The starting design is an antibody Fv whose two chains meet over a largely helical patch of a bacterial rhodanese domain-containing protein. All structures and binding effects described here are computed, and none has been measured.

Target sequence: MIAKAKAAIKTVSAADVKAAIDNKEKAVILDVRDAGEYSAGHLPGAVNVSRGTLEFNIWSKVADQNAKIYVYCKTAGRSALATKTLNDLGYKNAVLMDAQFEDWIKANYPVER

Starting design: VH: EVQLQESGPSLVKPSQTLSLTCSVTGDAKKVPLVSWIRKFPGNKLEYMGYILRSGTTRYHPSLKSRISITRDTSKNQHYLQLSSVTTEDTATYYCANGPFDYWGEGTLVTVSA VL: DIVLTQSPATLSVTPGDSVSLSCRASQSVSNELHWYQQKSHESPRLLIKYASQRVSGIPSRFSGSGSGTDFTLSINSVETEDFGMYFCQQLFSSPLTFGGGTKLEIK

Backbone model:
């Protein structure tokens, strides 16, 4: 399932997302981890919608279905499934950050609380 | 503007399969997810499950062995089947969109010998 | 499953009264709670989304508050059209669940 999802979606690296943040690209950073994980630290400007109820809650957080969305989770595999769900819901510019959250930390990239 | 409308038989015998249709009219592309909800006598509401335009489904665990949700994207119709019904399945059945801001009128299904 | 307990079960009021309806969750649902009104022979009508965001077209006498486990729907100066059932719904965890409802009726 994860391999199929990754083949069906667009992906970028953590460095690409870091550059997008630094360049103030008009995009949504979407954290699909649980709320506790998000509160403990997240990418700058990220909004949180748990992957378990993503299909019910995304509308309020990202009303524009044409928005560029960078999706991340604890693991890249879970982010791939979430990204596929968003594409199926009509968010066709949703792309996977193909990295674990831990990789962001190890790169010493900025973190918000 | 979006409208949802339930249709199907109002009376079903025990042990048979309850079959309902949800038709989506108006801007149907704004409804990539259709949910089924039922209200029992006594005002108890139960979320039954959903189908995405892609065909992906998720069902309430208590119904998983008896429920099937399907769709015909060319007709913008979504189908609920609930097998092996008992009188405890007597309820008003609704369909709704992902954000729950559009609901059908509901259809009462009575299960009686 | 997250249980939502609504209280009181029935609330009898005179038009013009201000009322508060309670919804308590068995565990935190953050702000992912909706409020619905349902009148006899009608489908549910979404009033408040995400605890406090009034839906477009809903009168300003309706407001929602709370987070975590304790939520309140307030109706300031009840009108005759407001009588009916009120339900809360959590969208925090699957399966999605509803409260048992509060019946708002004329005294």
């Amino acid at each position: 399932m994860i391999a199929k999802a990754k083949a069906a979606i667009k992906t970028v690296s953590a460095a690409d997302v870091k550059a997008a943040i630094d360049n103030k690209e008009k995009a949504v950073i979407l954290d699909v981890r649980d709320a506790g994980e998000y509160s403990a630290g997240h990418l700058p400007g990220a909004v949180n919608v748990s992957r378990g109820t993503l299909e019910f809650n995304i509308w309020s957080k990202v009303a524009d279905q044409n928005a560029k969305i960078y999706v991340y989770c604890k693991t890249a595999g879970r982010s791939a499934l979430a990204t596929k769900t968003l594409n199926d819901l009509g968010y066709k510019n949703a792309v996977l950050m193909d990295a674990q959250f831990e990789d962001w930390i190890k790169a010493n990239y900025p973190v918000e609380r | 503007e979006v409208q949802l409308q339930e249709s199907g038989p109002s009376l079903v015998k025990p042990s048979q399969t309850l079959s309902l249709t949800c038709s989506v009219t108006g801007d149907a592309k704004k409804v990539p997810l259709v949910s089924w909800i039922r209200k029992f006598p006594g005002n108890k509401l139960e979320y039954m499950g959903y189908i995405l335009r892609s065909g992906t489904t998720r069902y309430h665990p208590s119904l998983k062995s008896r429920i099937s949700i399907t769709r015909d994207t060319s007709k913008n119709q979504h189908y609920l089947q609930l097998s092996s019904v008992t009188t405890e399945d007597t309820a008003t059945y609704y369909c709704a969109n992902g954000p729950f801001d559009y609901w059908g009128e509901g259809t009462l299904v009575t299960v009686s010998a | 499953d997250i249980v939502l307990t609504q209280s009181p079960a029935t609330l009898s009021v005179t038009p013009g009264d201000s009322v508060s309806l309670s919804c308590r969750a068995s565990q935190s649902v953050s702000n992912e709670l909706h409020w619905y009104q349902q009148k006899s022979h009608e489908s549910p009508r979404l009033l408040i989304k995400y605890a406090s965001q009034r839906v477009s077209g809903i009168p300003s006498r309706f407001s929602g508050s709370g987070s975590g486990t304790d939520f309140t729907l307030s109706i300031n100066s009840v009108e005759t059209e407001d009588f009916g059932m009120y339900f809360c719904q959590q969208l925090f965890s699957s399966p999605l669940t509803f409260g048992g409802g509060t019946k708002l009726e004329i005294k």

Numbering is sequential along each chain. Binder residues are marked VH or VL, and all others belong to the target.

Phe56 sits among VH Leu33, VH Tyr47, VH Tyr50, VH Phe100, VL Leu91 and VL Leu96. Beside it, Glu55 forms a hydrogen bond with VH Tyr50 and a salt bridge with VH Arg58. VH Pro32 and VH Pro99 rest against Trp59, while VL Glu32 and VL Tyr50 hydrogen-bond to Asn57. Each mutant is made from, and compared with, the incumbent, the best design so far.

What does VH Leu33Ala do, given that the leucine touches Glu55, Phe56 and Leu89? Predicted affinity falls sharply, and the mutant cannot be placed reliably on the target. A methyl group probably leaves a gap where leucine spans three target side chains.

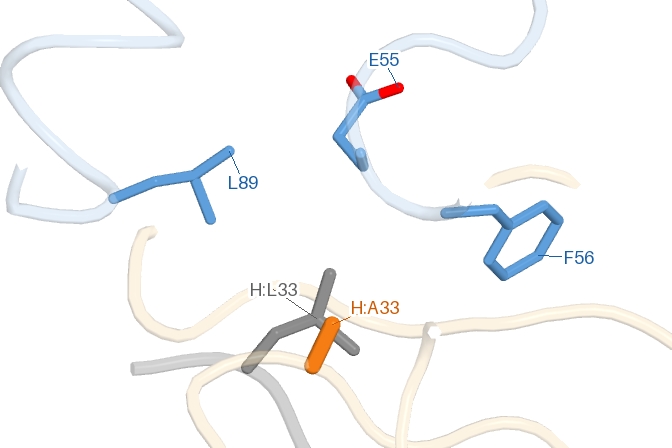
VH Leu33Ala beside Glu55, Phe56 and Leu89, with the old side chain gray, the new one orange and target residues blue. These views use one predicted model apiece and draw its polar contacts as dashes; the discussion ignores those that don't recur across predictions.

VL Ser94 has no consistent contact with the target, so what follows from VL Ser94Phe? The mutant is predicted to bind more tightly and becomes the incumbent. The new ring lies against Phe56, and this added nonpolar contact may contribute.

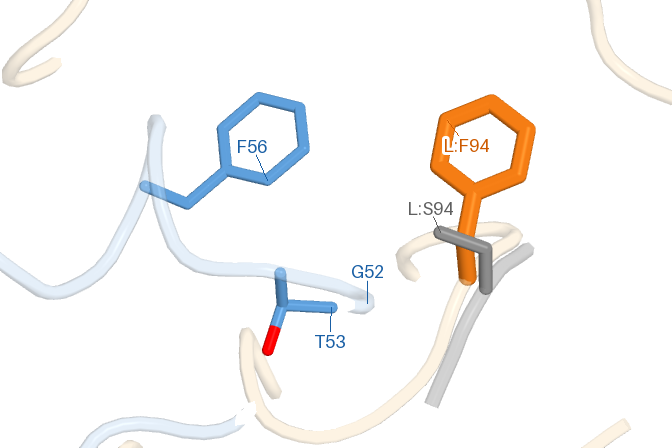
VL Ser94Phe with Gly52, Thr53 and Phe56.

With that ring against Phe56, how does VL Phe94Thr fare? Predicted affinity is about level, so phenylalanine stays. Threonine only grazes Gly52, Thr53 and Phe56, which suggests that aromatic packing is not the only way to improve on serine.

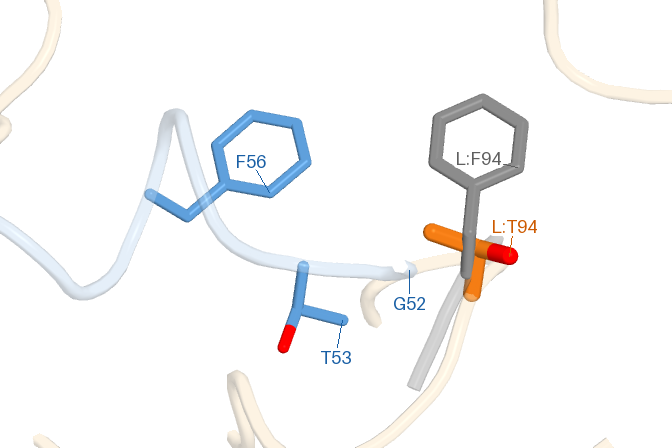
VL Phe94Thr with Gly52, Thr53 and Phe56.

VH Phe100 also meets Phe56. What is the effect of VH Phe100Ile? This mutant is predicted to bind far more weakly, and its position on the target is uncertain. Isoleucine is hydrophobic too, but its shorter, branched shape probably cannot replace a flat ring.

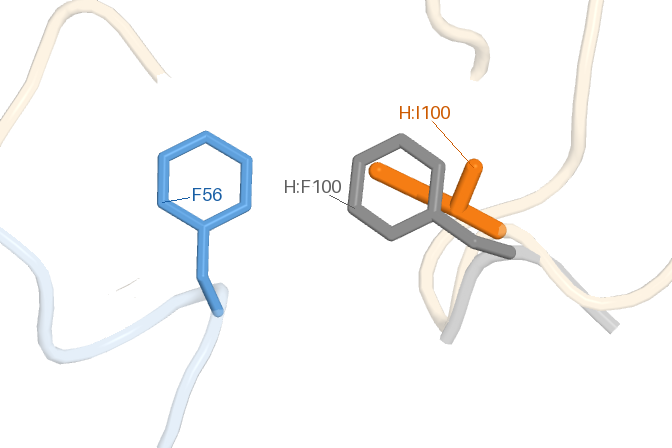
VH Phe100Ile near Phe56, with the mutant overlaid on the incumbent's pose.

What happens when VL Phe94Leu replaces the other ring that touches Phe56? Predicted affinity drops steeply, with no trustworthy arrangement of the complex. The contacts do not explain why leucine fares so much worse than both phenylalanine and threonine.

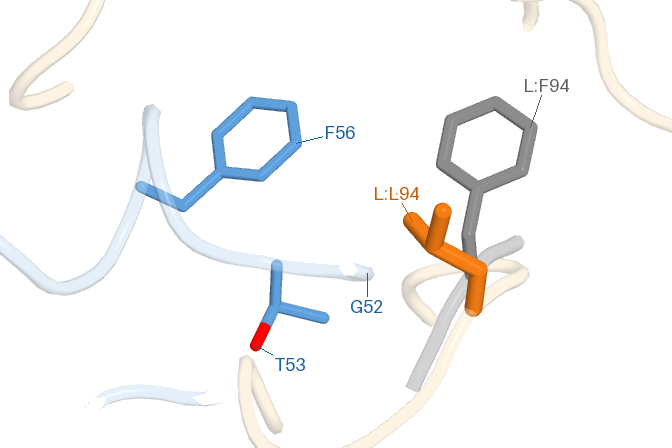
VL Phe94Leu with Gly52, Thr53 and Phe56.

VL Glu32 lies against Asn57 and hydrogen-bonds to it. Where does VL Glu32Tyr lead? The mutant is predicted to bind more tightly and takes over as incumbent. Tyrosine keeps the packing without the hydrogen bond. Shedding a negative charge that is costly to bury may matter more than that bond does.

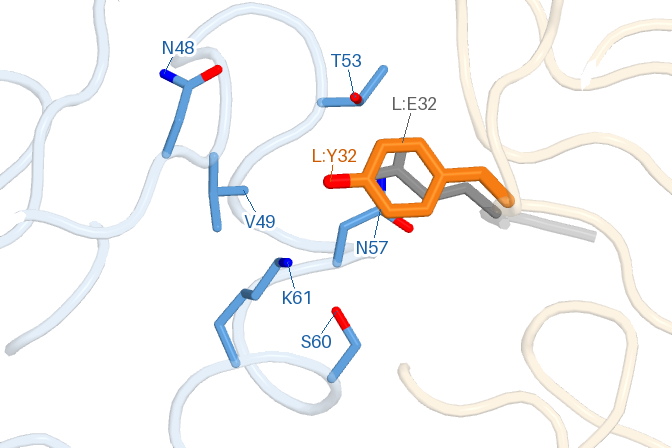
VL Glu32Tyr with Asn48, Val49, Thr53, Asn57, Ser60 and Lys61.

VH Phe100Tyr adds a hydroxyl to a ring that meets Phe56. How does binding respond? Predicted affinity falls a long way. The tyrosine only brushes Phe56, so the site may lack room, or a polar partner, for the hydroxyl. Together with the isoleucine result, this suggests a close fit around phenylalanine.

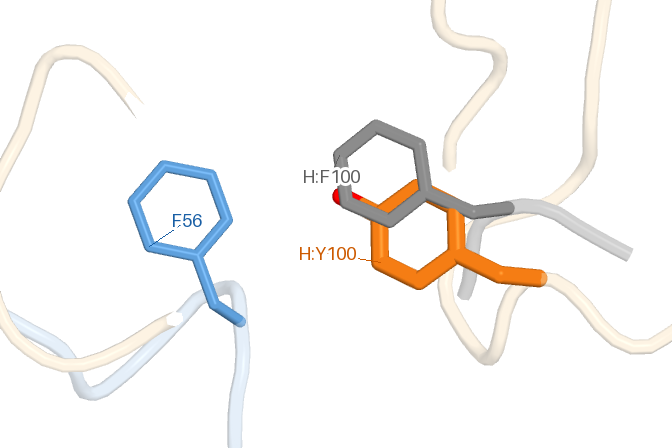
VH Phe100Tyr beside Phe56.

VL Leu96 is another neighbour of Phe56. What comes of VL Leu96His? The mutant is predicted to bind much more weakly and has no dependable placement. A rigid, polar ring is probably a poor match for a space that leucine fills.

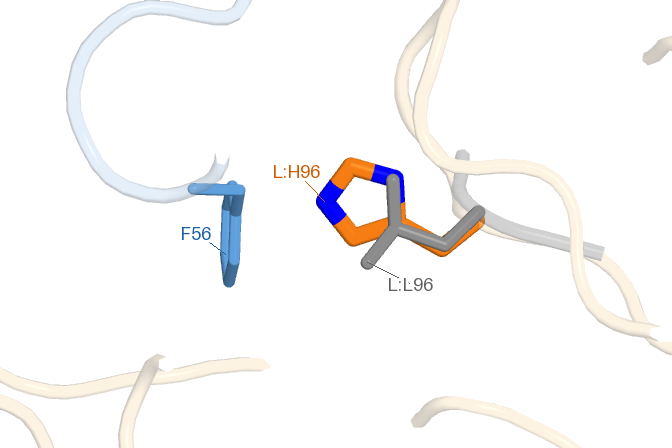
VL Leu96His beside Phe56.

VL Tyr32 rests on Asn57, so what does VL Tyr32Arg bring? Predicted affinity hardly moves, and tyrosine is kept. Arginine still lies along Asn57 and adds a hydrogen bond to Ser60, while VL Leu91 gains contact with Phe56. Two such different residues doing equally well fits the idea that losing glutamate is the useful step.

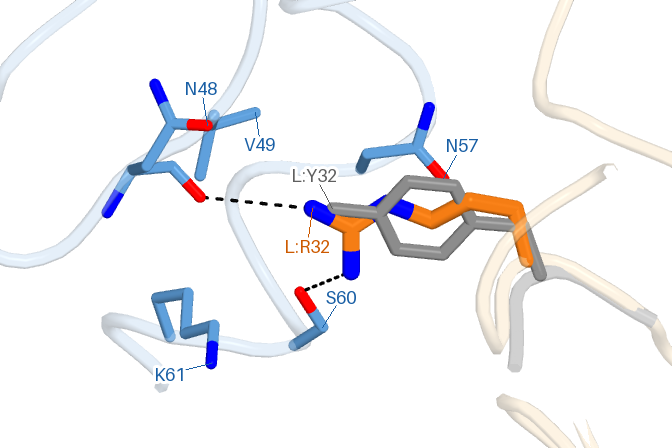
VL Tyr32Arg with Asn48, Val49, Asn57, Ser60 and Lys61.

How does VL Leu96Met compare, exchanging the leucine against Phe56 for an unbranched chain? It is predicted to bind more weakly. Methionine still reaches Phe56, and the loss is smaller than with histidine. The position seems to favor both a nonpolar surface and leucine's compact shape.

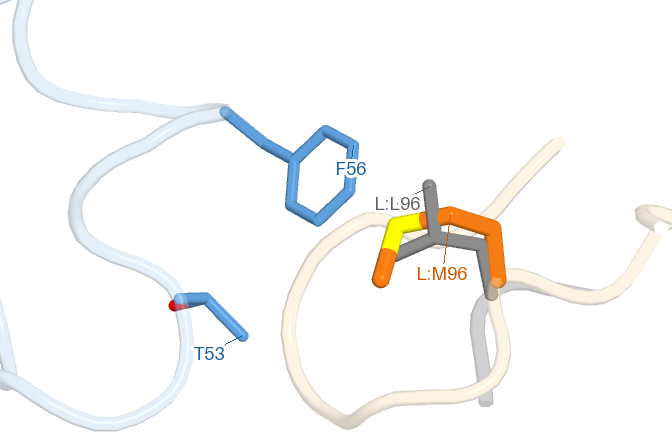
VL Leu96Met with Thr53 and Phe56.

VH Pro99 sits against Trp59. Which way does VH Pro99Gln move things? Predicted affinity rises, making this mutant the incumbent. Glutamine also lies against Trp59, and across the interface VL Leu91 gains contact with Phe56 as VL Phe94 loses it. A longer side chain or a freer backbone may let the loop settle better, though the contacts do not show which.

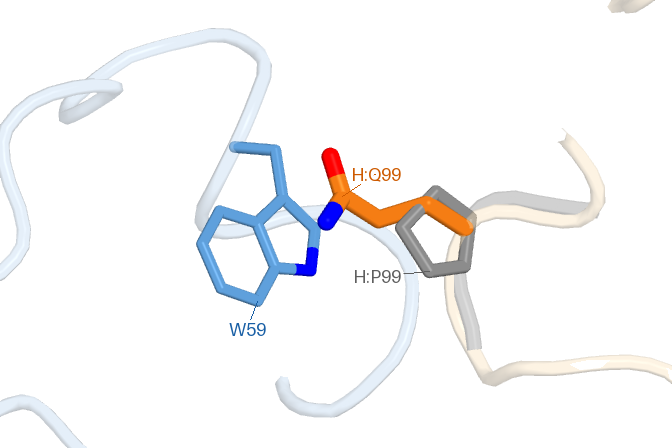
VH Pro99Gln beside Trp59.

Next door, VH Gly98 only skims Phe56. What does VH Gly98Ala make of that? Binding is predicted to be much the same, and glycine remains. Alanine makes glancing contact with Glu55, Phe56 and Trp59, so the methyl apparently fits without burying much surface.

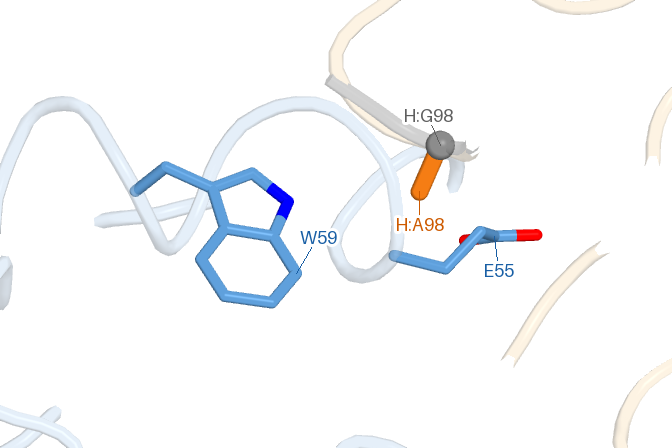
VH Gly98Ala with Glu55 and Trp59.

VH Lys29 has no lasting contact with the target. What results from reversing its charge with VH Lys29Glu? Predicted affinity holds steady, and the change is not carried forward. Glutamate makes no lasting contact either, which probably explains the indifference. VL Phe94 regains Phe56, without evident benefit.

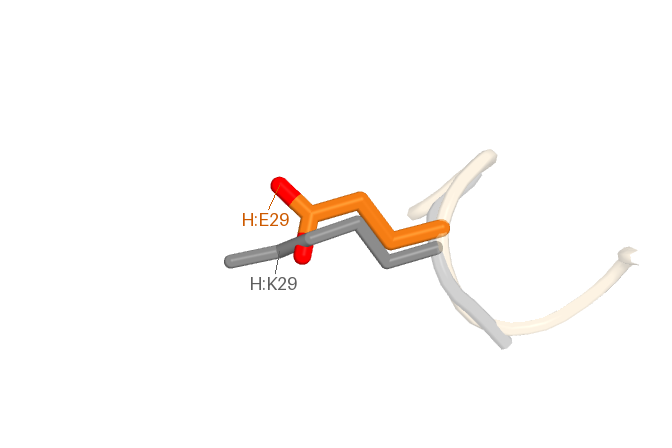
VH Lys29Glu, with no target residue near enough to be drawn.

VH Gln99 lies against Trp59, so how does VH Gln99Arg perform? It is predicted to bind about as tightly, leaving the incumbent in place. Arginine keeps the Trp59 contact and hydrogen-bonds to the target's Tyr91, while VL Lys49 reaches Trp59 and VL Phe94 touches Phe56. Extra contacts need not add up to a gain, perhaps because ordering a long, charged side chain has its own cost.

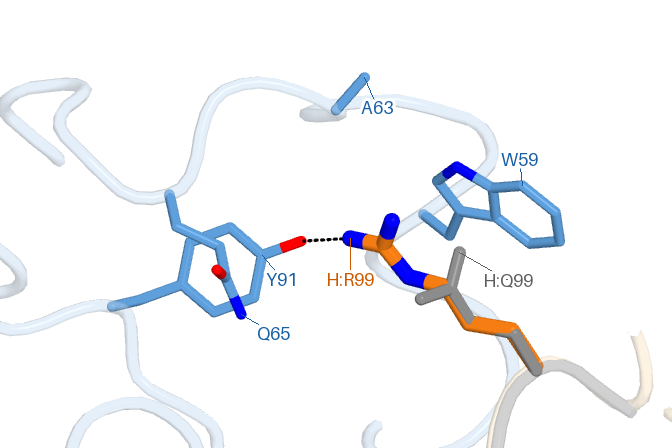
VH Gln99Arg with the target's Trp59, Ala63, Gln65 and Tyr91.

VH Arg58 forms a salt bridge with Glu55 and a hydrogen bond to the Gly52 backbone. What does VH Arg58His do? Predicted affinity falls, and arginine stays. Histidine makes only faint contact with Glu55, probably being too short and too weakly charged to keep either bond. A contact gained between VH Leu33 and Phe56 does not compensate.

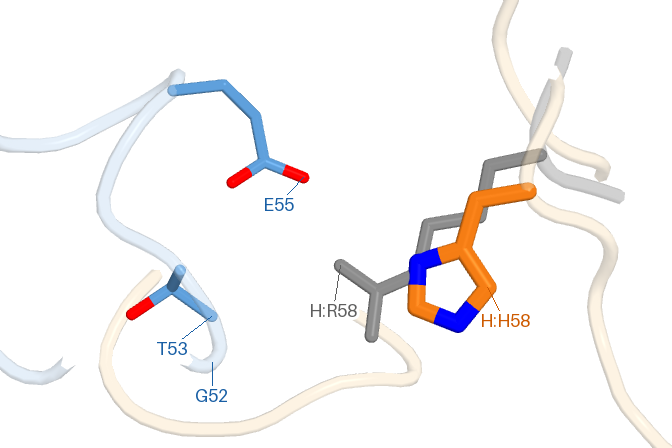
VH Arg58His with Gly52, Thr53 and Glu55.

The best design overall is VL Ser94Phe/VL Glu32Tyr/VH Pro99Gln. It is predicted to bind far more tightly than the starting design, and its interface is modelled with confidence.

Final design: VH: EVQLQESGPSLVKPSQTLSLTCSVTGDAKKVPLVSWIRKFPGNKLEYMGYILRSGTTRYHPSLKSRISITRDTSKNQHYLQLSSVTTEDTATYYCANGQFDYWGEGTLVTVSA VL: DIVLTQSPATLSVTPGDSVSLSCRASQSVSNYLHWYQQKSHESPRLLIKYASQRVSGIPSRFSGSGSGTDFTLSINSVETEDFGMYFCQQLFSFPLTFGGGTKLEIK

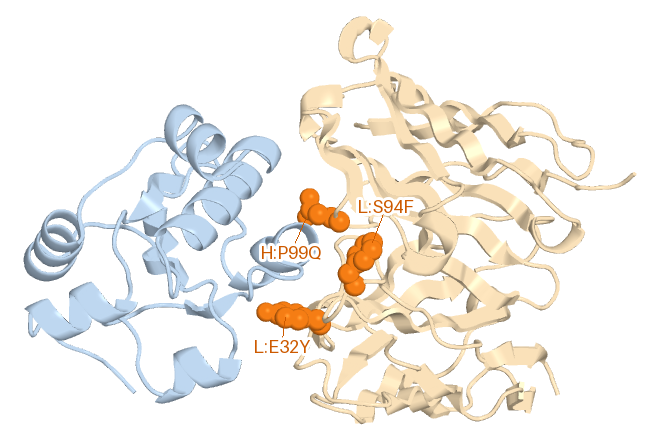
The final complex, with the target pale blue, the binder pale orange and side chains that differ from the start as orange spheres.

The predictions favor a closely fitted, nonpolar pocket around Phe56, with phenylalanine at VH 100 and leucine at VL 96. Leucine is also preferred over alanine at VH 33, where it ends up against Glu55 and Leu89. VH Tyr47, VH Tyr50 and VL Leu91 complete the pocket, though they are untested. Glu55 favors the long, positive side chain of VH Arg58.

The edges allow more choice. Tyrosine or arginine at VL 32 suits Asn57, and glutamine or arginine at VH 99 suits Trp59. VL 94 takes phenylalanine or threonine, although the phenylalanine has no steady target contact in the final model.

The predictions argue against glutamate at VL 32, proline at VH 99, and serine or especially leucine at VL 94. They also disfavor giving up the salt bridge to Glu55 and, above all, shrinking, reshaping or adding polarity at VH 33, VH 100 and VL 96.